A nanobody on a copper chaperone: reading an interface one change at a time

The target is the copper chaperone PCu(A)C from the bacterium Leptospira idonii, possibly a single domain of it. Proteins of this family carry copper outside the cytoplasm. The binder is a nanobody of 116 residues, and both chains are numbered sequentially from their first residue.

Target sequence: MREKANSHFPIIFMRVLLFQKINITNLTILLLFQVNLFFSCTKETGREKEEGAIVADLWMRPRPPGVRMVSIYGKIQNNGSYERKILSWQSSSFSSLEMHESKLDEKGIMRMKEIPLPVVLPVGESNWEPGSTHIMGIGAVSEKEEEAFLEVQWEDGKKSVWKVEIRK

Starting binder sequence: EVQLQASGGGLVQAGGSLRLSCAASRSILSFINLGWYRQAPGKQRELVASIALDGETYYPDSVKGRFAISRDNAENTVYLQMNSLKPEDTAVYYCNTVDFWMRQFWGQGTQVTVSS

A model of the two together, with the target as the first chain:
């Protein structure tokens, strides 16, 4: 988080002051005028954050009776300037969550391999889809068919909550 | 295409034991869940055992303690050990797998008949 500073002068103010060789009387009048413009300009939009917002569109299929695992797929958009790292995650819907990748071996057999934490989320779109990378929900706590929420802790100490929709 | 071949059914006296086998045409590590279901005449198909990819098992109360599901990953085979069999265990037994896309695959049934 960079303090907008907060007290950032507009660079334009600095340039105007540096550019003008100054008569003191004229500077006083000009400065008062610029201060008024400065105060007017500082009352702008309210929402300042969102740089680096993560947008998740996740889904899972209904589980057959007695099945306590499910694959979670979807798209994750990292709108920031830097990759993000998932330090841990959890959900009240599952005993645990794991990231897995799928690949076919030389004999055409699908093999699953866990991707250990921290999980890297590159800048831009990540598409977790069947046959590639997915989240595995393990030890489902309810037989009821309902949406899940994943609580994500990022390496920078921030947290997110991702909704997982049921899609048929 | 996934093919499941169930075998090992037959006639057994009450109190006896029977072991069902289900051979899969693909690696059973490609499934998130393996299960056994049964259906008696005039009844709905019911789950009797399941085992998840991480090894967690589940049994309904009607068979808990008497039935045990297991798997042999090298042979791509799922087993159901049935002990202390009762006449009410008489049914057609079906093996089932669920893949990572949540698609279900079913084997042919094998008849288990428990005489009193």
């Amino acid at each position: 988080m960079r303090e907008k500073a907060n007290s950032h002068f507009p660079i334009i103010f600095m340039r105007v002051l540096l550019f003008q060789k100054i008569n003191i009387t004229n500077l006083t009048i000009l400065l008062l005028f610029q201060v008024n413009l400065f105060f007017s300009c500082t009352k702008e939009t309210g929402r300042e954050k969102e740089e680096g917002a993560i947008v998740a569109d996740l889904w899972m299929r209904p589980r057959p009776p007695g099945v306590r695992m499910v694959s979670i797929y979807g798209k994750i958009q990292n709108n920031g300037s830097y990759e993000r790292k998932i330090l841990s995650w959890q959900s009240s819907s599952f005993s645990s969550l794991e990231m897995h990748e799928s690949k076919l071996d030389e004999k055409g057999i699908m093999r699953m391999k866990e991707i250990p934490l921290p999980v890297v989320l590159p800048v831009g779109e990540s598409n977790w889809e069947p046959g590639s990378t997915h989240i595995m929900g393990i030890g489902a706590v309810s037989e009821k068919e309902e949406e899940a929420f994943l609580e994500v802790q990022w390496e920078d100490g921030k947290k997110s909550v991702w909704k997982v929709e049921i899609r048929k | 295409e996934v093919q499941l071949q169930a075998s090992g059914g037959g006639l057994v006296q009450a109190g006896g034991s029977l072991r069902l086998s289900c051979a899969a045409s693909r690696s059973i590590l490609s499934f998130i869940n393996l299960g056994w279901y049964r259906q008696a005449p005039g009844k709905q198909r019911e789950l009797v055992a399941s085992i998840a990819l991480d090894g967690e098992t589940y049994y309904p109360d009607s068979v808990k303690g008497r039935f045990a599901i297991s798997r042999d990953n090298a042979e791509n085979t799922v087993y159901l050990q049935m002990n202390s069999l009762k006449p009410e265990d008489t049914a057609v037994y079906y093996c089932n797998t669920v893949d990572f896309w949540m698609r279900q695959f079913w084997g042919q049934g094998t008849q288990v008949t428990v005489s009193s």

The site on the target is part strand, part loop. The strands supply a largely greasy surface that includes M69, V70, M112, M136 and I138, with the polar S71, Y73 and S102 among them. The loops supply three arginines, R61, R63 and R68, together with P64, P65, G66, V67, P130 and G131. The binder's third loop (CDR3) covers much of this: its F100 and W101 hold the target through their backbones, while M102 rests on R61, R63 and V70. From the second loop (CDR2), E56 forms a salt bridge with R68.

The structures and the binding outcomes in this document both come from a prediction model, not from measurement. Each step is compared with the reference, meaning the best design so far.

What happens when two binder residues at the edges of the contact are exchanged together, S50T in CDR2 and R103E in CDR3? The double change is superior by the score, and it becomes the reference. Before, S50 has only slight contact with the target's G66, and R103 sits near the target's R61, positive beside positive. Afterwards, the T50 side chain hydrogen-bonds to the backbone of G66, and E103 forms a salt bridge with R61. The swap of charge at 103 probably helps, but the two changes arrive together and can't be ranked.

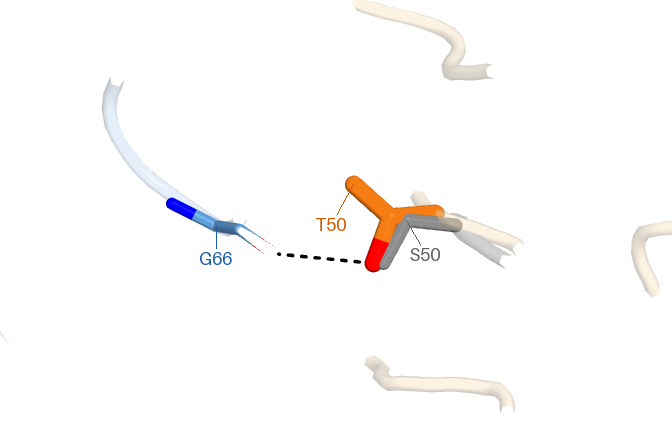
S50T in close-up, with the old side chain in gray, the new one in orange and the target's G66 in blue. The close-ups each come from a single predicted structure, whose polar contacts are dashed; the text counts only contacts that most of the models share.

How does the interface respond to Y58K in CDR2 combined with M102V in CDR3? Predicted affinity is far lower, and the reference stays as it was. Y58 has no steady contact with the target, whereas M102 lies across R61, R63 and V70. For the variant, the model finds no binding pose it can trust, so there are no new contacts to read. Valine is shorter than methionine and may cover less of that surface, but the lysine could equally be at fault.

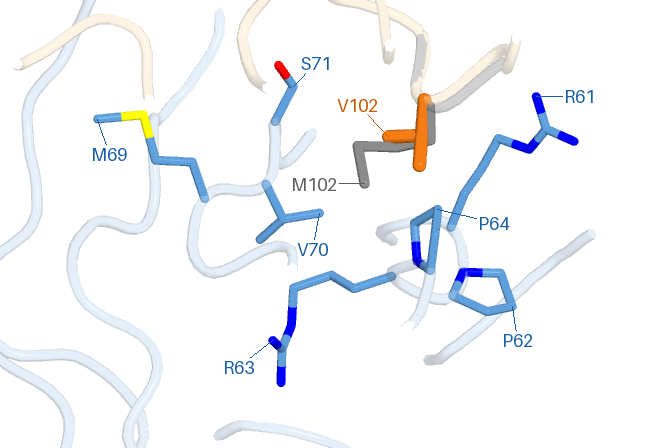
M102V, with the variant laid onto the earlier design's pose, near the target's R61, R63, M69 and V70.

And if position 58 is changed alone, as Y58V? Computed binding goes up, and V58 is carried into the reference. The tyrosine it replaces makes no steady contact, while the valine rests against the target's R68. Nearby, the binder's L47 gains contact with G66, though V98 in CDR3 loses its contact with P64. A plausible reading is that a small, greasy side chain settles more easily than a large polar ring against the carbon chain of R68.

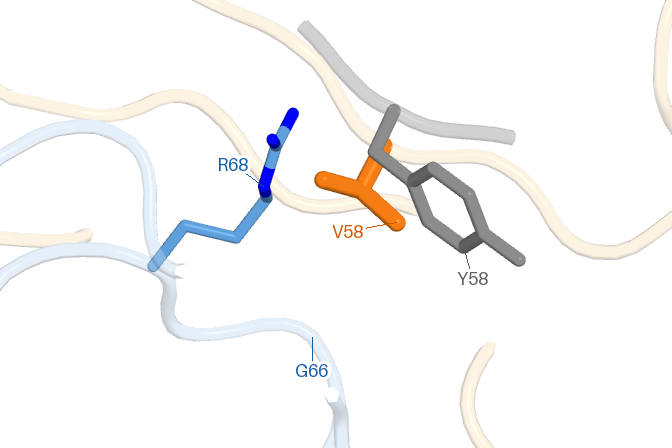
Y58V in close-up beside the target's G66 and R68.

What do two trims in the first loop (CDR1), L29V + S30A, do? Predicted affinity is about the same, so neither is kept. L29 sits against the target's R111, and V29 gives that up for a faint touch on I109. S30 has slight contact with M110, and A30 touches I109 and M110 just as lightly. Since little is held here to begin with, little is probably lost by making the side chains smaller.

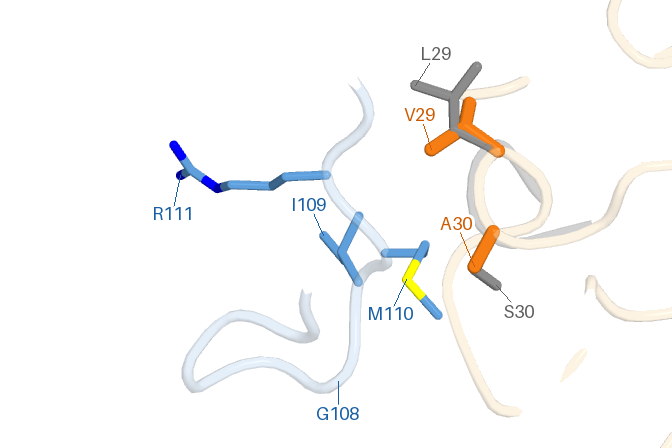
L29V and S30A in close-up, with the target's I109, M110 and R111.

Does the interface notice N33T in CDR1 paired with D54S in CDR2? By the score the pair is neither superior nor inferior to any clear degree, and the reference stands. T33 keeps the contact with V67 that N33 had. D54 rests on M69, while S54 manages only light contact with M69 and I138. Elsewhere, I32 picks up contact with M136. The simplest inference is that the contact at 33 survives and the one at 54 was worth little.

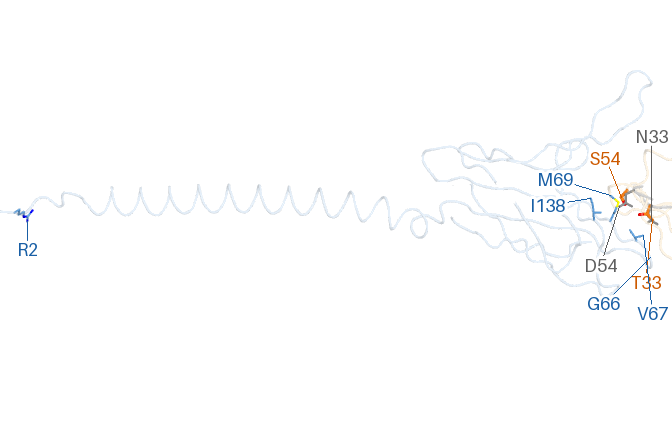
N33T and D54S in close-up, near the target's V67, M69 and I138.

Can a longer polar side chain at position 30, S30N, change the picture? Computed binding barely moves, and S30 remains in the reference. The serine only grazes M110, whereas the N30 side chain forms a hydrogen bond to the M110 backbone. The contacts alone don't say why this extra bond earns nothing. One possibility is that the polar groups give up water to make it, which would cancel the benefit.

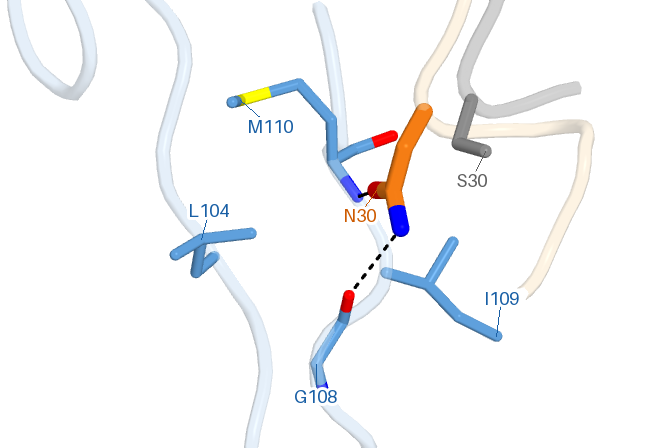
S30N in close-up, with the target's I109 and M110.

What follows from S27N in CDR1 together with F100E in the middle of CDR3? The pair is superior by the score, and both changes enter the reference. N27 stays against I109, as S27 did. At 100, the backbone hydrogen bonds to S71 and Y73 persist, but the side chain's role changes: F100 lies on M112, while E100 hydrogen-bonds to S102 and to the backbone of G131. I32 now covers M112, and W101 reaches W59 and R61. The new polar partners for E100 may explain the gain, though this step alone can't separate the two changes.

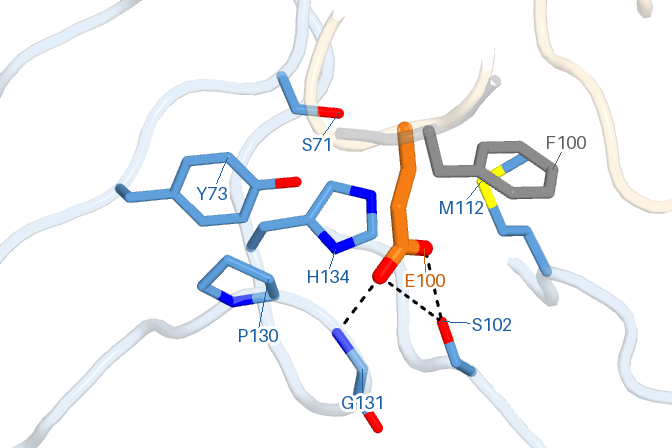
F100E in close-up, among the target's S71, Y73, S102, M112 and G131.

How does CDR2 take T50P + V58L? Predicted affinity falls a long way, and the reference is unchanged. L58 still rests on R68, much as V58 does. P50, however, has no steady contact with the target, so the T50 hydrogen bond to the G66 backbone is gone, and L47 lets go of G66 too. Proline's side chain can't form a hydrogen bond, which makes position 50 the likelier source of trouble, without proving it.

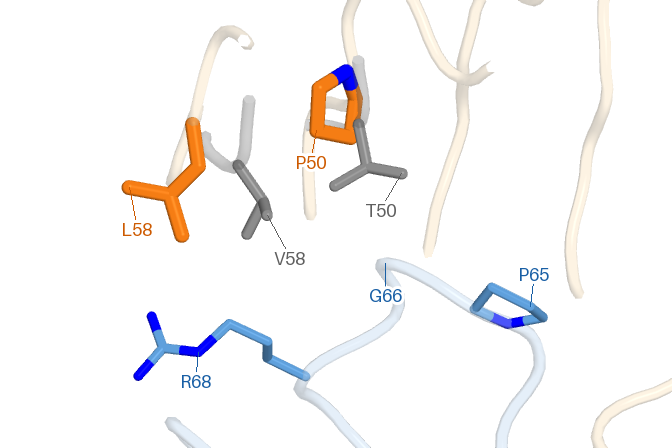
T50P and V58L in close-up, with the target's P65, G66 and R68.

What if position 50 changes alone, to a charged residue, T50D? Computed binding again drops far below the reference, which is kept. D50 has only slight contact with G66, the hydrogen bond to its backbone disappears, and L47 loses G66 as well. M102 gains contact with P64, which evidently doesn't compensate. The aspartate brings a negative charge that finds no partner in the model, a likely cost at this spot.

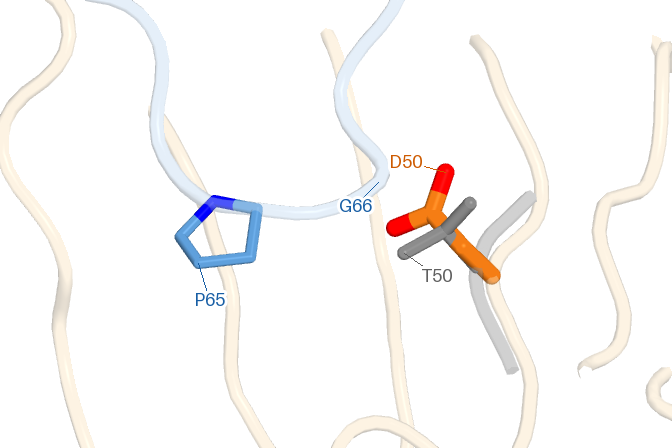
T50D in close-up, with the target's P65 and G66.

Does S30N behave differently now that N27 and E100 are in place? Predicted affinity is still about level with the reference, and the change isn't adopted. N30 again hydrogen-bonds to the M110 backbone and this time also lies against M110, where S30 has only a light touch. As before, the added contacts don't explain the flat result. They suggest only that this edge of the site contributes little.

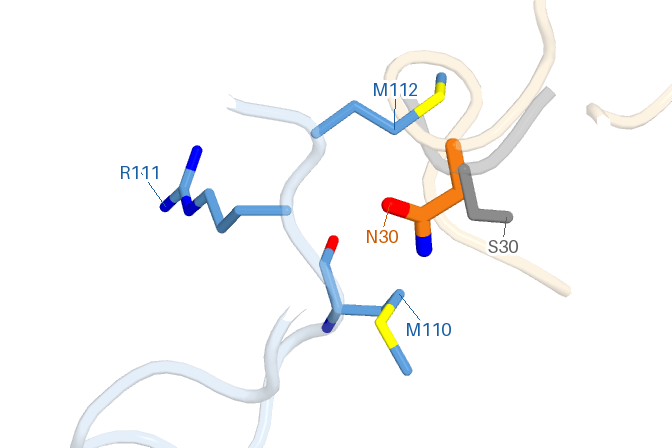
S30N in close-up on the newer reference, with the target's M110, R111 and M112.

And with N27S added to S30N? The score puts the pair level with the reference, which stays. S27 has no steady contact, so the touch on I109 is lost, while N30 once more bonds to the M110 backbone. One contact goes and another comes, with no visible net effect. Both probably carry little weight.

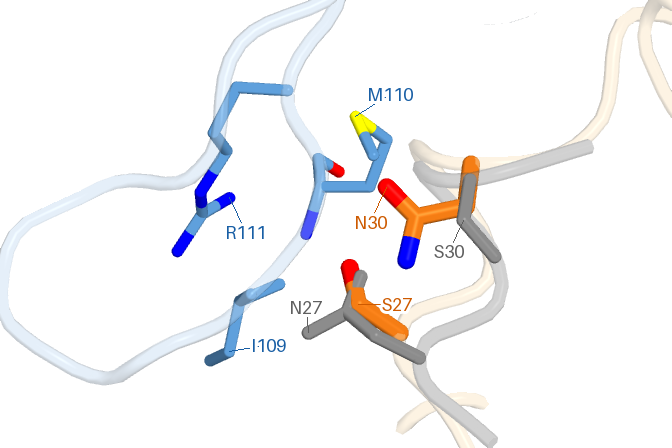
N27S and S30N in close-up, with the target's I109, M110 and R111.

What does N27S do by itself? Computed binding is essentially unchanged, and N27 is retained. S27 keeps only a faint contact with I109, where N27 rests more firmly. This also sheds light on an earlier step: since returning 27 to serine costs almost nothing, the gain seen with S27N + F100E most likely belongs to F100E.

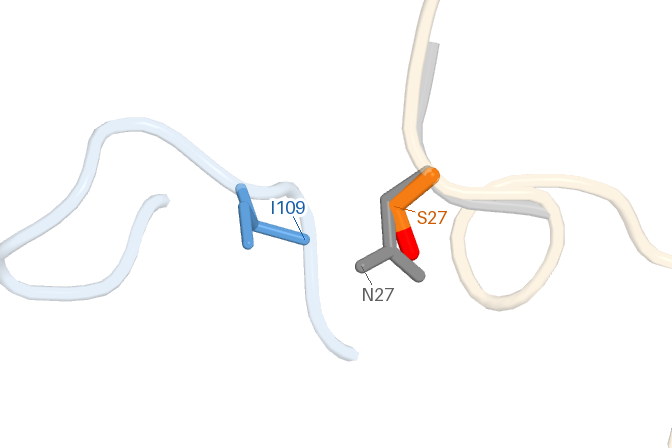
N27S in close-up, with the target's I109.

Is there room for larger side chains, N33K in CDR1 and T50F in CDR2? Predicted affinity is far lower, and the reference holds. N33 sits on V67 and T50 bonds to the G66 backbone, but the model offers no trustworthy pose for the variant, so the fate of those contacts is unknown. A phenylalanine side chain can't make the hydrogen bond that T50 makes, which may be part of the loss. The lysine's share can't be separated.

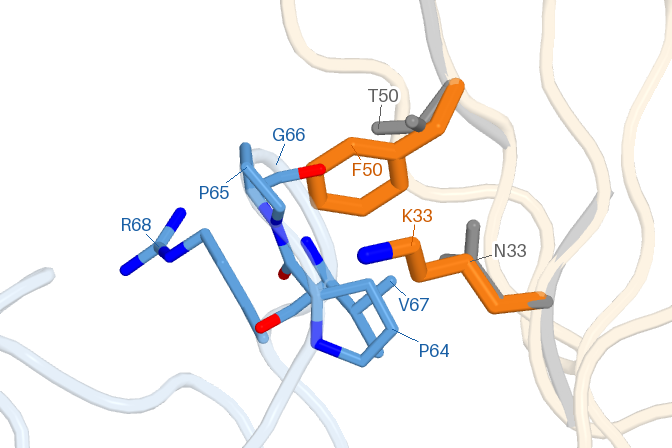
N33K and T50F, with the variant laid onto the earlier design's pose, near the target's P65, G66, V67 and R68.

Would a large aromatic at position 54, D54Y, find more to hold? It does find more, yet predicted affinity is about the same, and D54 stays. D54 rests on M69 alone. Y54 covers M69, H100 and I138 and adds hydrogen bonds to E98 and H100, while E100 gains contact with M112. Nothing in these contacts explains why so many additions bring no benefit. A longer contact list isn't the same as a better predicted binder.

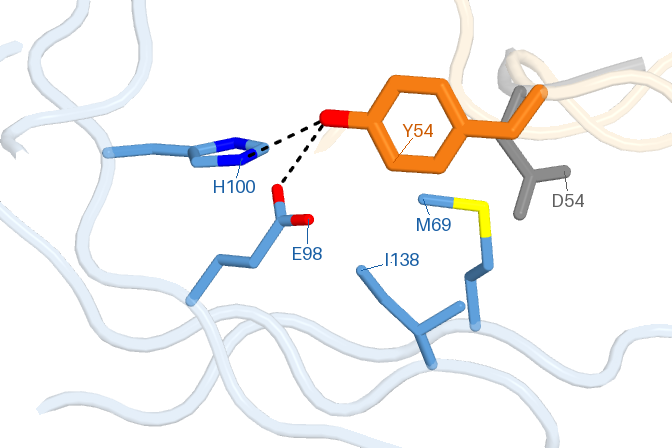
D54Y in close-up, with the target's M69, E98, H100 and I138.

What becomes of the complex with L53V in CDR2 and E103L in CDR3? This pair is far inferior by the score, and the reference is kept. The binder also takes up a different pose, so contacts can't be matched one to one. L53 had only light contact with M69 and M112, and V53 now lies on G66 and V67. L103 has no steady contact, and the salt bridge with R61 is gone. Leucine carries no charge to answer the arginine, a probable part of the loss, but L53V isn't cleared.

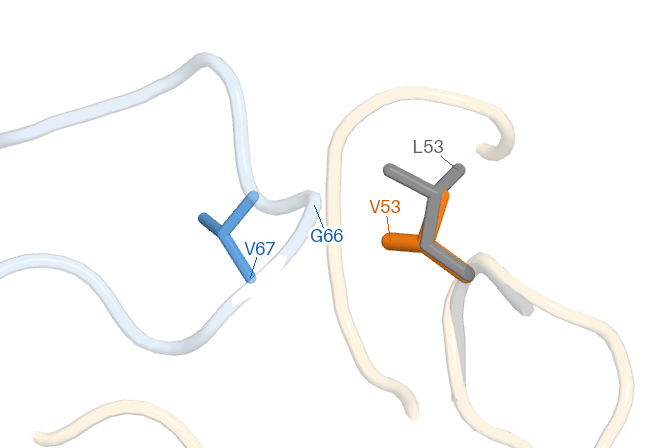
L53V, with the old binder laid onto the new pose, near the target's G66 and V67.

How do two CDR3 changes, V98T + E100Y, fare? Computed binding goes down, plainly though not drastically, and neither is carried forward. T98 rests on P64, where V98 makes only slight contact with P64 and V67. Y100 keeps the backbone hydrogen bonds to S71 and Y73 and lies on M112 and M136, but the side-chain bonds to S102 and the G131 backbone are lost, and I32 leaves M112. Losing E100's polar partners is the likelier reason, since 98 keeps its footing.

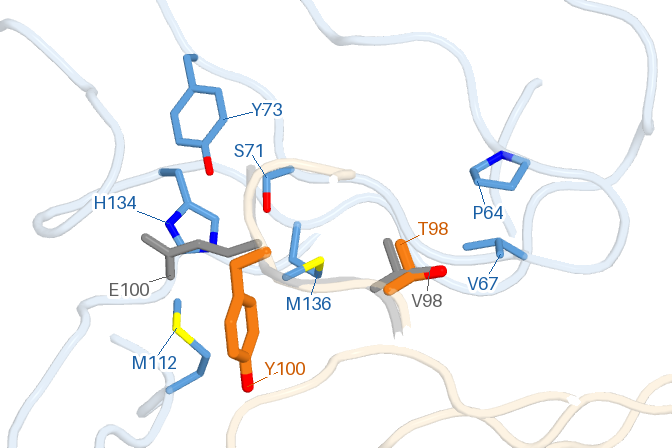
V98T and E100Y in close-up, with the target's P64, S71, Y73, M112 and M136.

Does the largest side chain in CDR3 need its full size, or will W101F do? Predicted affinity stays about where it was, and W101 remains in the reference. F101 keeps the backbone hydrogen bond to R61 and the contact with P130, and adds G131. It gives up W59, Y73 and the packing on R61. Phenylalanine is smaller but still aromatic and greasy, which may be enough here.

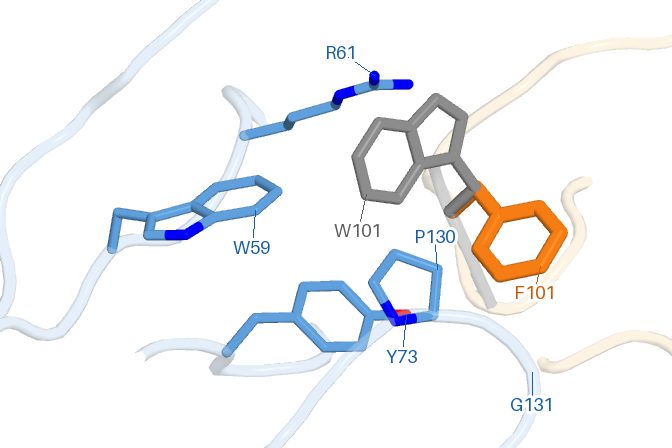
W101F in close-up, with the target's W59, R61, Y73, P130 and G131.

What if both central CDR3 side chains change character, E100F + W101D? Predicted affinity falls steeply, and the reference is untouched. Backbone hydrogen bonds to S71, Y73 and R61 all remain. F100 covers M112 and M136 but loses the bonds to S102 and G131, and D101 touches only P130 with its side chain. I32 shifts from M112 to V70 and M136, and the salt bridge between E103 and R61 breaks. An acidic residue can't replace the broad aromatic surface of W101, a likely contributor, though the two changes aren't separated.

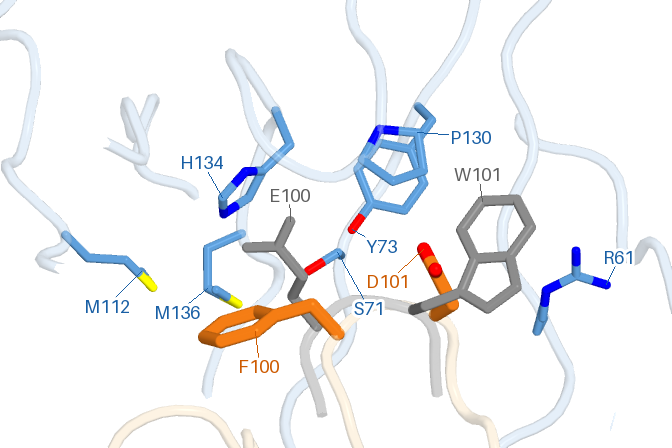
E100F and W101D in close-up, with the target's R61, S71, Y73, M112 and P130.

The best design is therefore the reference that stands after S50T + R103E, Y58V and S27N + F100E. Its predicted affinity is far higher than that of the starting binder, and the model is confident of its interface.

Final binder sequence: EVQLQASGGGLVQAGGSLRLSCAASRNILSFINLGWYRQAPGKQRELVATIALDGETVYPDSVKGRFAISRDNAENTVYLQMNSLKPEDTAVYYCNTVDEWMEQFWGQGTQVTVSS

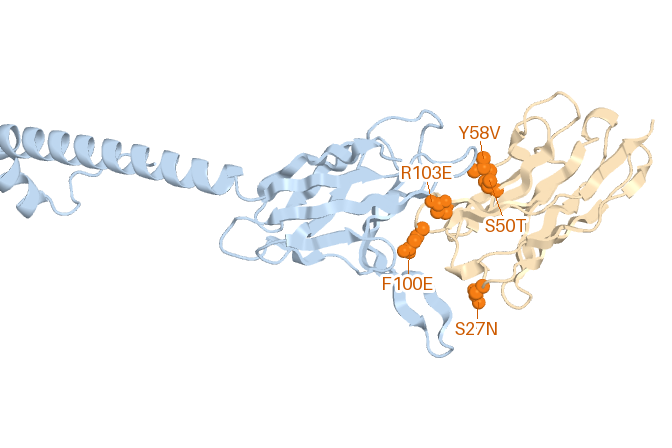
The whole final complex, with the target in pale blue, the binder in pale orange and the side chains that differ from the start as orange spheres.

What, then, do the predictions favor against this target? At 50, they favor a small side chain that can hydrogen-bond to the G66 backbone: threonine serves, aspartate alone is costly, and proline and phenylalanine appear only in pairs that fail. At 58, a small greasy residue against R68 is favored, as Y58V shows by itself. At 103, an acid facing R61 looks valuable, though it was never tested alone.

At 100, glutamate is favored for its polar partners, S102 and the G131 backbone. Tyrosine and phenylalanine there keep the backbone bonds yet come with losses, each time alongside another change. At 101, an aromatic is the safe choice, and either tryptophan or phenylalanine will do. M102 covers R61, R63 and V70 and is best left alone, although the evidence against valine is shared with Y58K. E56, paired with R68, and Y37, whose side chain bonds to the P65 backbone, were never varied and are sensibly kept.

Positions 27, 30 and 54 tolerate change with little predicted effect, as do the modest swaps L29V and N33T, so they're poor places to look for large gains. The things to avoid are losing the hydrogen bond at 50, removing the acid at 103 and trading the aromatic at 101 for a charge. New contacts at the rim are no guarantee of stronger predicted binding.